Design review of a minibinder against a putative gamma-glutamylcyclotransferase

The target is a putative gamma-glutamylcyclotransferase from Draconibacterium.

Target sequence: MINVFVYGSLLFPEIADGLCGQTVKSEVATLKGFARVAIKGADYPAIIPMKNSEVKGKVLLHLNEKAIGLLAFYEGNEYKIVPVEVETDSLIINAIAFVWKAGYEFLEDFDWNKAQFKSESLEFYRDEIIPATVKEYYNQ

Starting binder sequence: QGRYYTLEEERRVKPEFLRMLEERGMEFTSDKEAELIVVMNQEFREAARTGEREAAIRGAIAALRELLQ

Here is the predicted structure of the unmutated complex.
């Protein structure tokens, strides 16, 4: 059972539940020491280490080995898995996060726009990207 | 956080990228793999919505070649 800090598309239950094939328990959480940024030509964000910064997101709780496999496949190798501590209502929870591994030249210098993702991308992810990802995961 | 391209489409583009690296005496490192993934997603973002996937394959190959200049 592993906790996962999420800060982008997986903030939306339509995506997280769809990917994992079950209702995922979550709590609002803050990750210190990182900043969230938009990625050039993508609908989703990255996080990078950044002193005196923080990312407000969610921790997905108690994910099993199957769910972790799907998440890692969904995230892809442009990210690396990093153990982190996240804060929830003054409680500290150990989790993993998917931190940008590719070059910073692919990143914008401004934050990801969650509202824009919701209005322009969420339905496409729910209906097309997530089902295709799950199908492909199980057919490999 | 998601892929706009399929594994089959990756199998069409990746060999070309490997050939480009070999021609330049470069190794396929984990950093190069990340670059491949990012460029693939950039090129397929619109194609995943419109269905113009053959053009996106050609675009990805061209973009990877430009990246190595």
């Amino acid at each position: 059972m592993i906790n996962v800090f999420v800060y982008g598309s997986l903030l939306f239950p339509e995506i997280a539940d769809g990917l994992c094939g079950q209702t995922v328990k979550s709590e609002v959480a803050t990750l210190k020491g990182f900043a969230r940024v938009a990625i050039k030509g993508a609908d989703y964000p990255a996080i990078i280490p950044m002193k005196n910064s923080e990312v407000k997101g969610k921790v997905l709780l108690h994910l099993n080995e199957k769910a972790i496999g799907l998440l890692a496949f969904y995230e892809g190798n442009e990210y690396k898995i990093v153990p982190v501590e996240v804060e929830t209502d003054s409680l500290i929870i150990n989790a993993i996060a998917f931190v940008w591994k590719a070059g910073y030249e692919f990143l914008e210098d401004f934050d990801w726009n969650k509202a824009q993702f919701k209005s322009e991308s969420l339905e496409f992810y729910r209906d097309e990207i997530i089902p295709a990802t799950v199908k492909e995961y199980y057919n490999q | 956080q998601g892929r706009y391209y399929t594994l089959e489409e990756e199998r069409r583009v990746k060999p070309e990228f490997l050939r480009m690296l070999e021609e330049r005496g470069m190794e396929f490192t984990s950093d190069k793999e990340a670059e491949l993934i990012v460029v693939m997603n950039q090129e397929f973002r619109e194609a995943a919505r419109t269905g113009e996937r053959e053009a996106a394959i050609r675009g990805a190959i061209a973009a990877l070649r430009e990246l190595l200049q």

All structures and binding effects here are model predictions, and experiments might show something different.

Step 1. According to the structural model, T6S increases binding to the target, and the variant becomes the current lead. Position 6 lies in the binder's N-terminal loop, where threonine and serine alike only graze target E136. New hydrogen bonds appear elsewhere, from the binder's Q1 backbone to target Y125, binder R3 to the target's F73 backbone, and binder S30 to target K101. Removing the methyl group may help indirectly, by letting the loop settle differently.

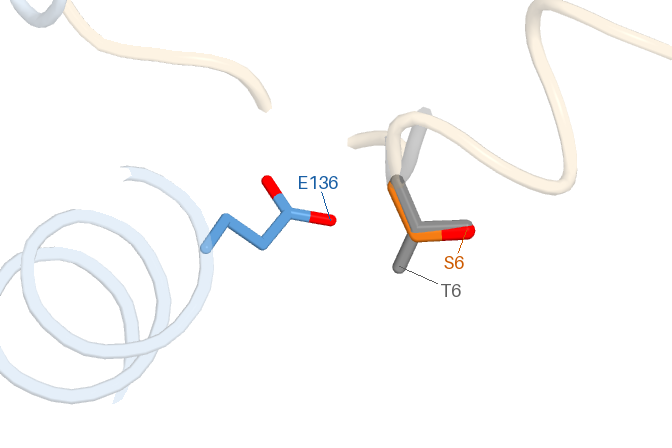
T6S beside target E136, with the old side chain in gray, the new one in orange and the target in blue. Here and below, any dashes link polar atoms that lie close in one sampled model; some don't hold up in repeat predictions, and the text doesn't count them.

Step 2. Engagement of the target by the N41L variant is predicted to wane sharply, so the lead keeps asparagine. From helix 2, binder N41 hydrogen-bonds to target Y44 and E78. Leucine is similar in size but cannot make these bonds, and the model finds no reliable placement for the variant. The polar amide is probably what this site needs.

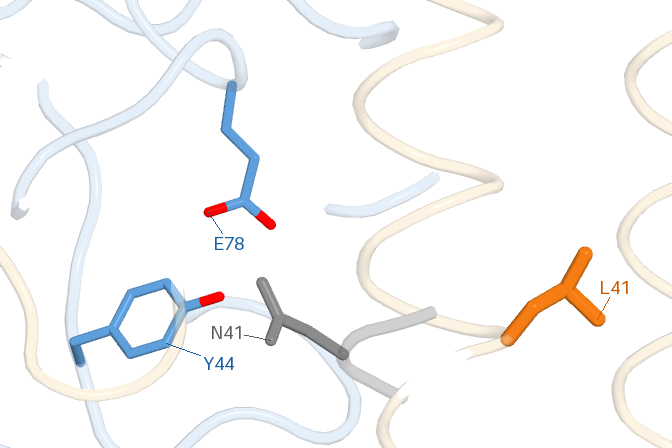
N41L, superimposed on the earlier design's pose, with target Y44 and E78.

Step 3. The A34G variant is compared with the current lead, and its predicted binding is judged far worse. Binder A34, in helix 2, rests against target K101 and A102, whereas the glycine variant has no convincing bound arrangement. Glycine removes the methyl group that makes this contact and also tends to destabilize helices, and either effect could be responsible. Alanine stays.

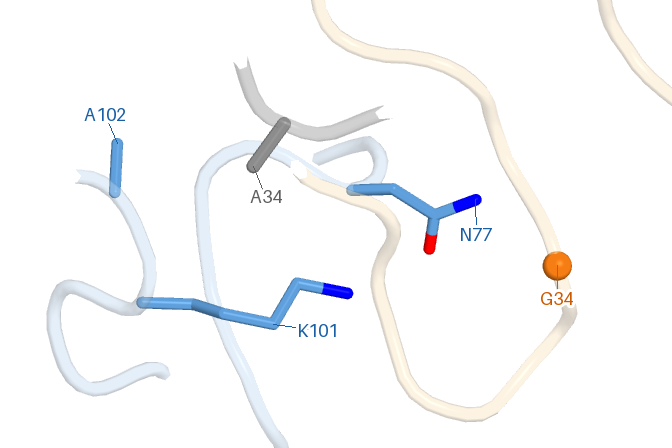
A34G, overlaid on the earlier design's pose, with target N77, K101 and A102.

Step 4. With R3Q in place, the binder is expected to hold the target far more loosely, and the mutation is dropped. In the binder's N-terminal loop, R3 lies against target F73 and hydrogen-bonds to its backbone. The shorter glutamine only brushes target F73 and I129. Binder Q1 also loses its backbone bond to target Y125, and binder Y4 its packing with target F124, which suggests that arginine's reach helps seat the whole loop.

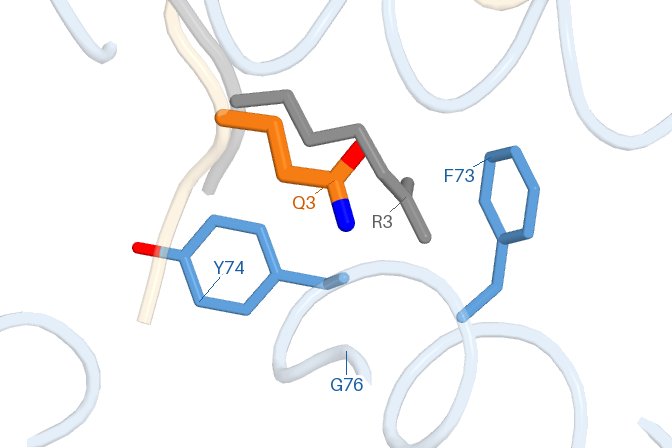
R3Q with target F73, Y74 and G76.

Step 5. What I37Y produces in the model is much weaker binding, so the lead is unchanged. Binder I37, in helix 2, sits against target N77 and E78. With tyrosine, the complex cannot be modelled with confidence. A plausible reading is that the large, rigid ring does not fit against this target loop.

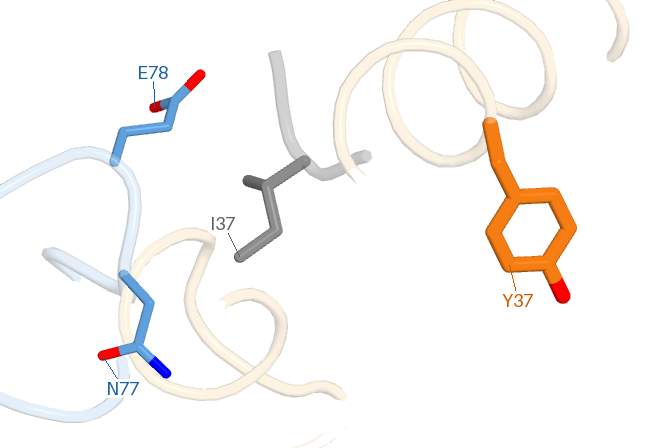
I37Y, placed on the earlier design's pose, with target N77 and E78.

Step 6. Against the current lead, A34L is predicted to make a far poorer binder and is set aside. Leucine touches target K101 and A102 just as alanine does, so the local contacts do not explain the result. Farther away, binder Q1 shifts, gaining contact with target Y7 and rearranging its backbone bonds while losing its packing with target Y74 and its bond to target Y125. Since glycine also fares badly, alanine may be the size that lets helix 2 sit properly.

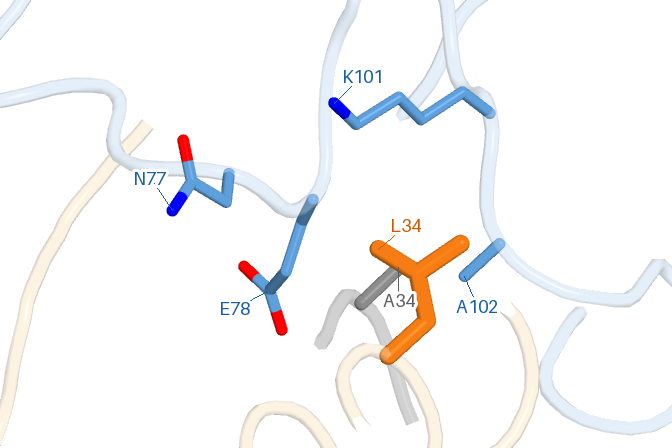
A34L with target N77, E78, K101 and A102.

Step 7. According to the model, S6N decreases binding, and serine is retained. Asparagine at this loop position makes the same marginal contact with target E136. Elsewhere, binder R45 exchanges its salt bridge with target D43 for a hydrogen bond to the target's G41 backbone. Serine outperforms both threonine and asparagine, perhaps because a small side chain suits the shape of the loop.

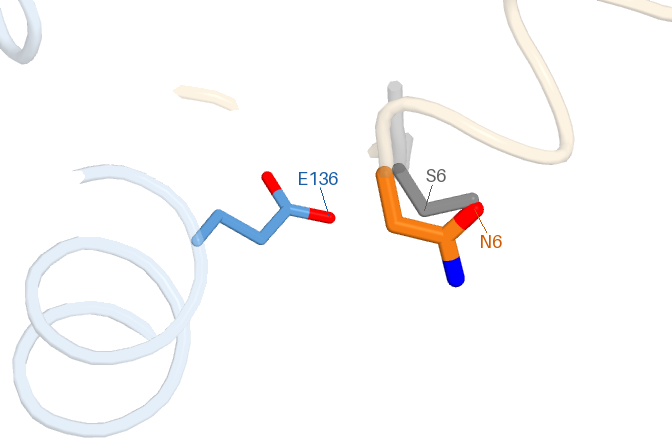
S6N beside target E136.

Step 8. Modelled engagement of the target by the Q1L variant falls steeply, so glutamine remains. At the binder's N-terminus, Q1 nestles among target Y44, Y74, E75 and Y79 and hydrogen-bonds to both the side chain and backbone of target S9. Leucine keeps much of the packing but can bond to S9 only through its own backbone. Binder G2 also loses its bond to target Y74, and binder R45 and R49 lose their salt bridges to target D43. Despite its aromatic lining, the pocket appears to need a polar tip.

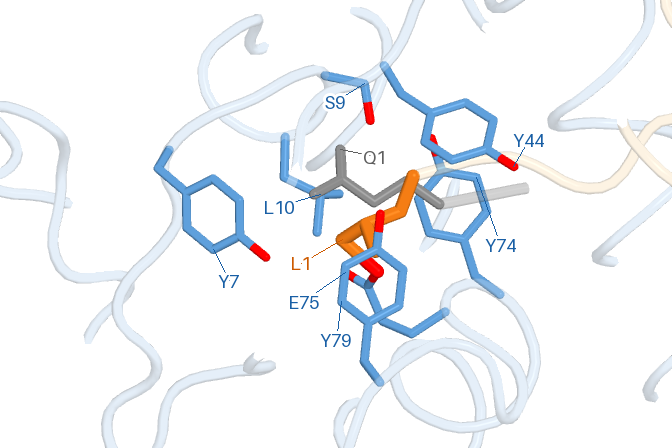
Q1L among target Y7, S9, L10, Y44, Y74, E75 and Y79.

Step 9. The Q1M variant is weighed against the current lead, and its computed binding is judged far worse. Methionine approximates glutamine's length and flexibility but lacks the amide that bonds to target S9, and no dependable binding mode emerges. This suggests that shape alone does not satisfy the pocket. The lead keeps Q1.

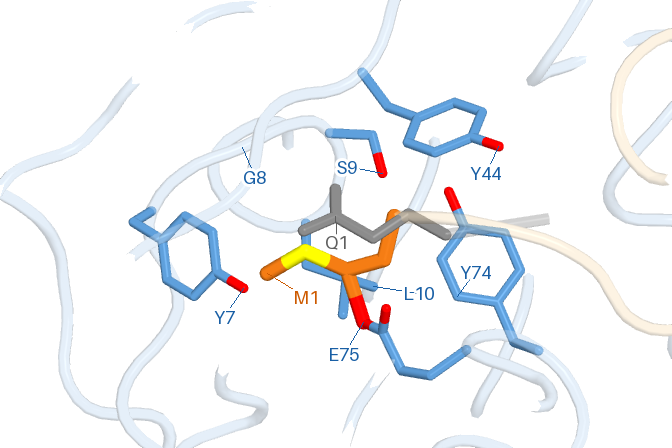
Q1M with target Y7, G8, S9, L10, Y44, Y74 and E75.

Step 10. Once R45I is introduced, the binder is predicted to bind much more loosely, and the mutation is discarded. Binder R45 extends from helix 2 across target A42 and D43, forming a salt bridge with the latter. Isoleucine has neither the length nor the charge for this, which probably explains why the model cannot settle on a position for the variant.

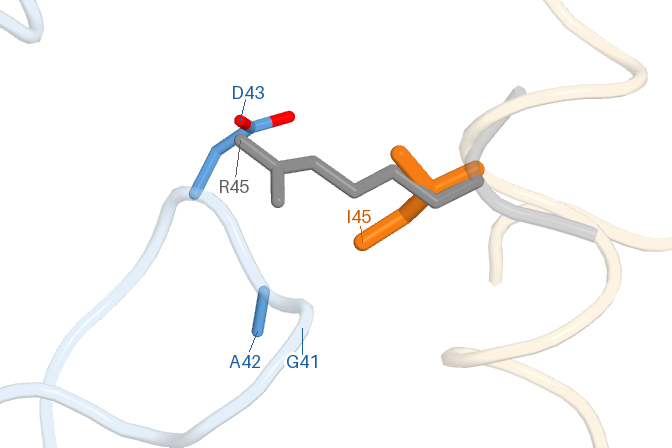
R45I, superimposed on the earlier design's pose, with target G41, A42 and D43.

Step 11. What S30E produces is tighter predicted binding, and it joins T6S in the current lead. Binder S30, in helix 2, hydrogen-bonds to target K101, while glutamate has no persistent partner on the target. The backbone bond between binder Q1 and target E75 also disappears, so the contacts do not account for the gain. Longer-range attraction to K101 or glutamate's greater preference for helices might contribute.

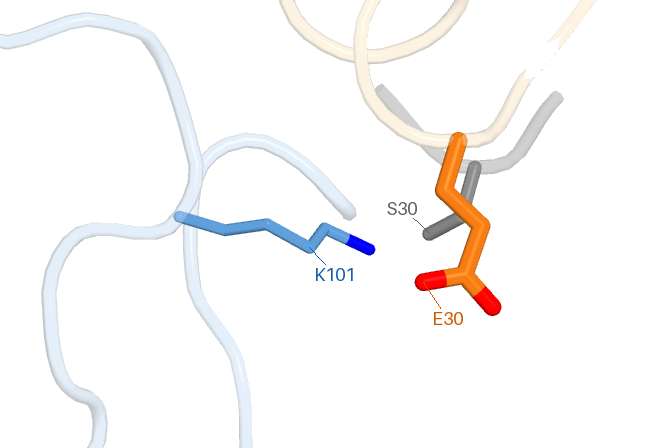
S30E near target K101.

Step 12. Against the current lead, M26L is predicted to leave binding about the same, and it is not carried forward. Neither residue makes lasting contact with the target from this binder loop, so a conservative hydrophobic exchange presumably has little to alter.

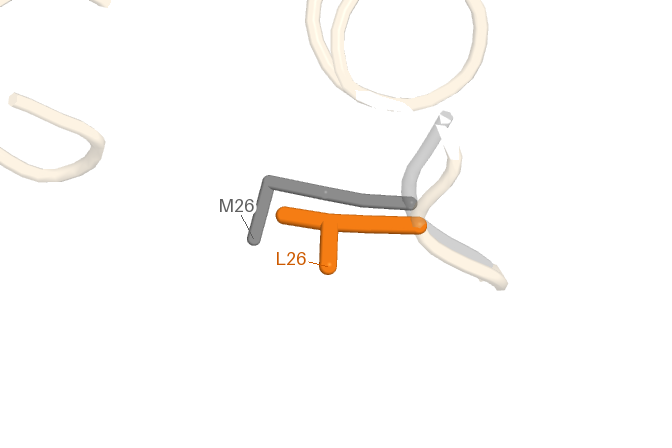
M26L, with no target residue close enough to draw.

Step 13. According to the structural model, E33T greatly decreases binding, so glutamate is kept. Binder E33, in helix 2, hydrogen-bonds to target N77, which threonine scarcely reaches. The lost bond is a likely cause, and a beta-branched residue may also suit the helix less well. New contacts from binder Q1 to target E75 and binder R45 to target G41 do not compensate.

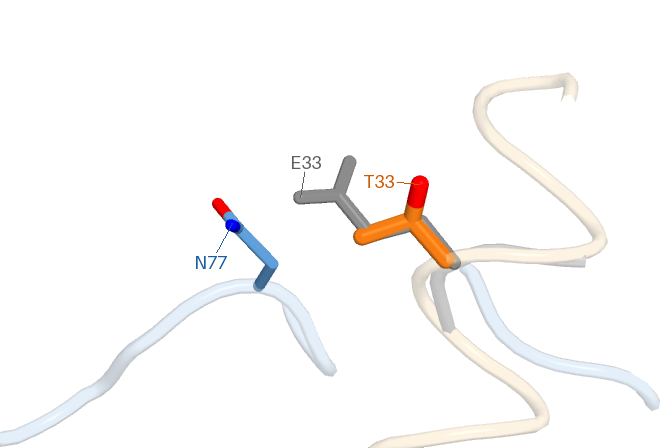
E33T beside target N77.

Step 14. Engagement of the target by the I37M variant is predicted to intensify, and the mutation enters the current lead. Methionine preserves the packing of helix 2 against target N77 and E78 and extends it to target G76. Binder L7 also gains contact with target F73, and binder R45 with target G41. A flexible, unbranched chain seems able to follow this target loop better than either branched isoleucine or bulky tyrosine.

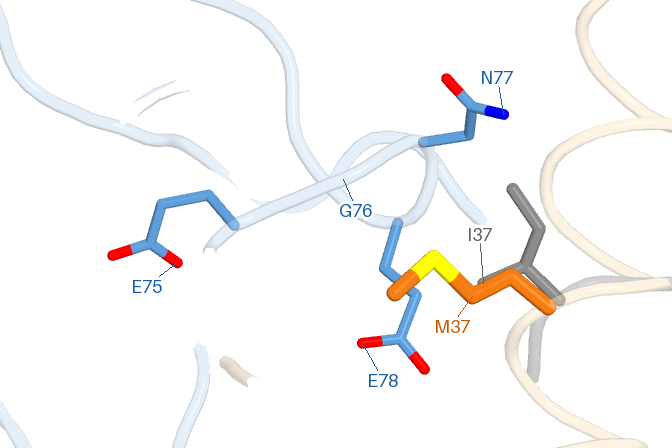
I37M with target E75, G76, N77 and E78.

Step 15. The L67F variant is set against the current lead, and its predicted binding is judged roughly equivalent. From binder helix 3, both leucine and phenylalanine lean on target F106. The aromatic ring brings no new contact, and leucine stays.

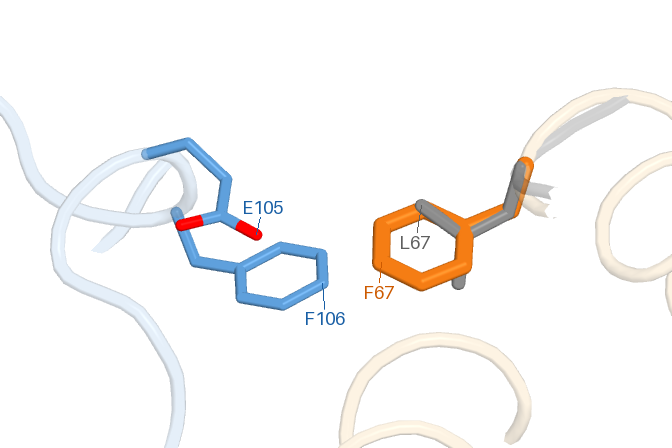
L67F with target E105 and F106.

Step 16. With Q1F in place, the binder is expected to grip the target far more loosely, so the lead is unchanged. Phenylalanine reaches target Y7, L10 and F98 but gives up glutamine's hydrogen bonds to target S9 and Y125 and its contact with target Y44. Binder G2 loses its bond to target Y74 as well. As with leucine and methionine, a hydrophobic side chain apparently cannot substitute for the amide.

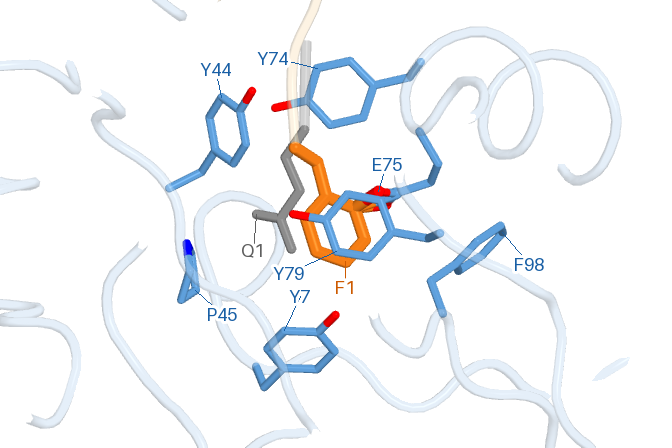
Q1F among target Y7, Y44, P45, Y74, E75, Y79 and F98.

Step 17. What G2R produces is much weaker modelled binding, and glycine is retained. In the binder's N-terminal loop, G2 bonds backbone to backbone with target Y74. Arginine keeps that bond and adds packing against target Y44, Y74, Y125 and I129. However, binder Q1 loses its bond to target Y125, binder Y4 its contact with target F124, and binder R45 its salt bridge to target D43. The large side chain probably makes room for itself at the expense of these interactions.

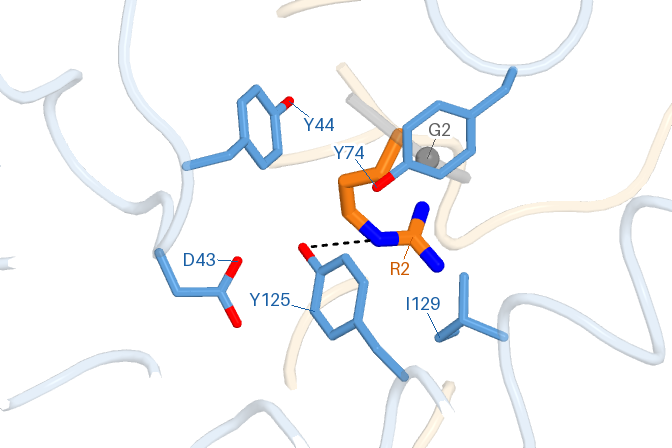
G2R with target D43, Y44, Y74, Y125 and I129.

The best design overall carries T6S, S30E and I37M. It is predicted to bind far better than the starting design, and its interface is modelled with confidence.

Final sequence: QGRYYSLEEERRVKPEFLRMLEERGMEFTEDKEAELMVVMNQEFREAARTGEREAAIRGAIAALRELLQ

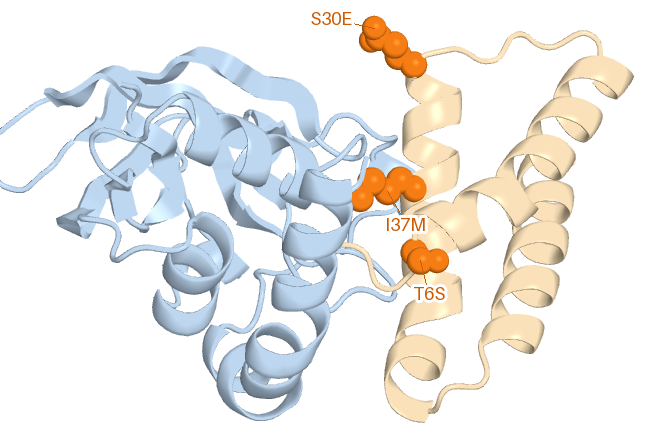
The final complex, with the target in pale blue, the binder in pale orange and the side chains that differ from the start as orange spheres.

The predictions favor a binder that meets this target with its N-terminal loop and helix 2. In the loop, they favor glutamine at position 1 for hydrogen bonds to target S9, glycine at 2, arginine at 3 to reach target F73, and a small serine at 6. Along helix 2, they favor glutamate at 33 for target N77, alanine at 34, flexible methionine at 37 against target G76 to E78, asparagine at 41 for target Y44 and E78, and arginine at 45 for target D43. Glutamate is preferred to serine at 30 without a lasting contact. Binder Y4, V38 and R49 also sit in the modelled interface, though their alternatives are untested, while positions 26 and 67 tolerate the hydrophobic exchanges tried.

The predictions argue against replacing polar anchors at binder positions 1, 41 and 45 with hydrophobic residues, shortening the side chains at 3 and 33, putting glycine or leucine at 34, and placing a bulky residue at 2 or an aromatic ring at 37. Extra packing appears to help when the existing hydrogen bonds and salt bridges survive it.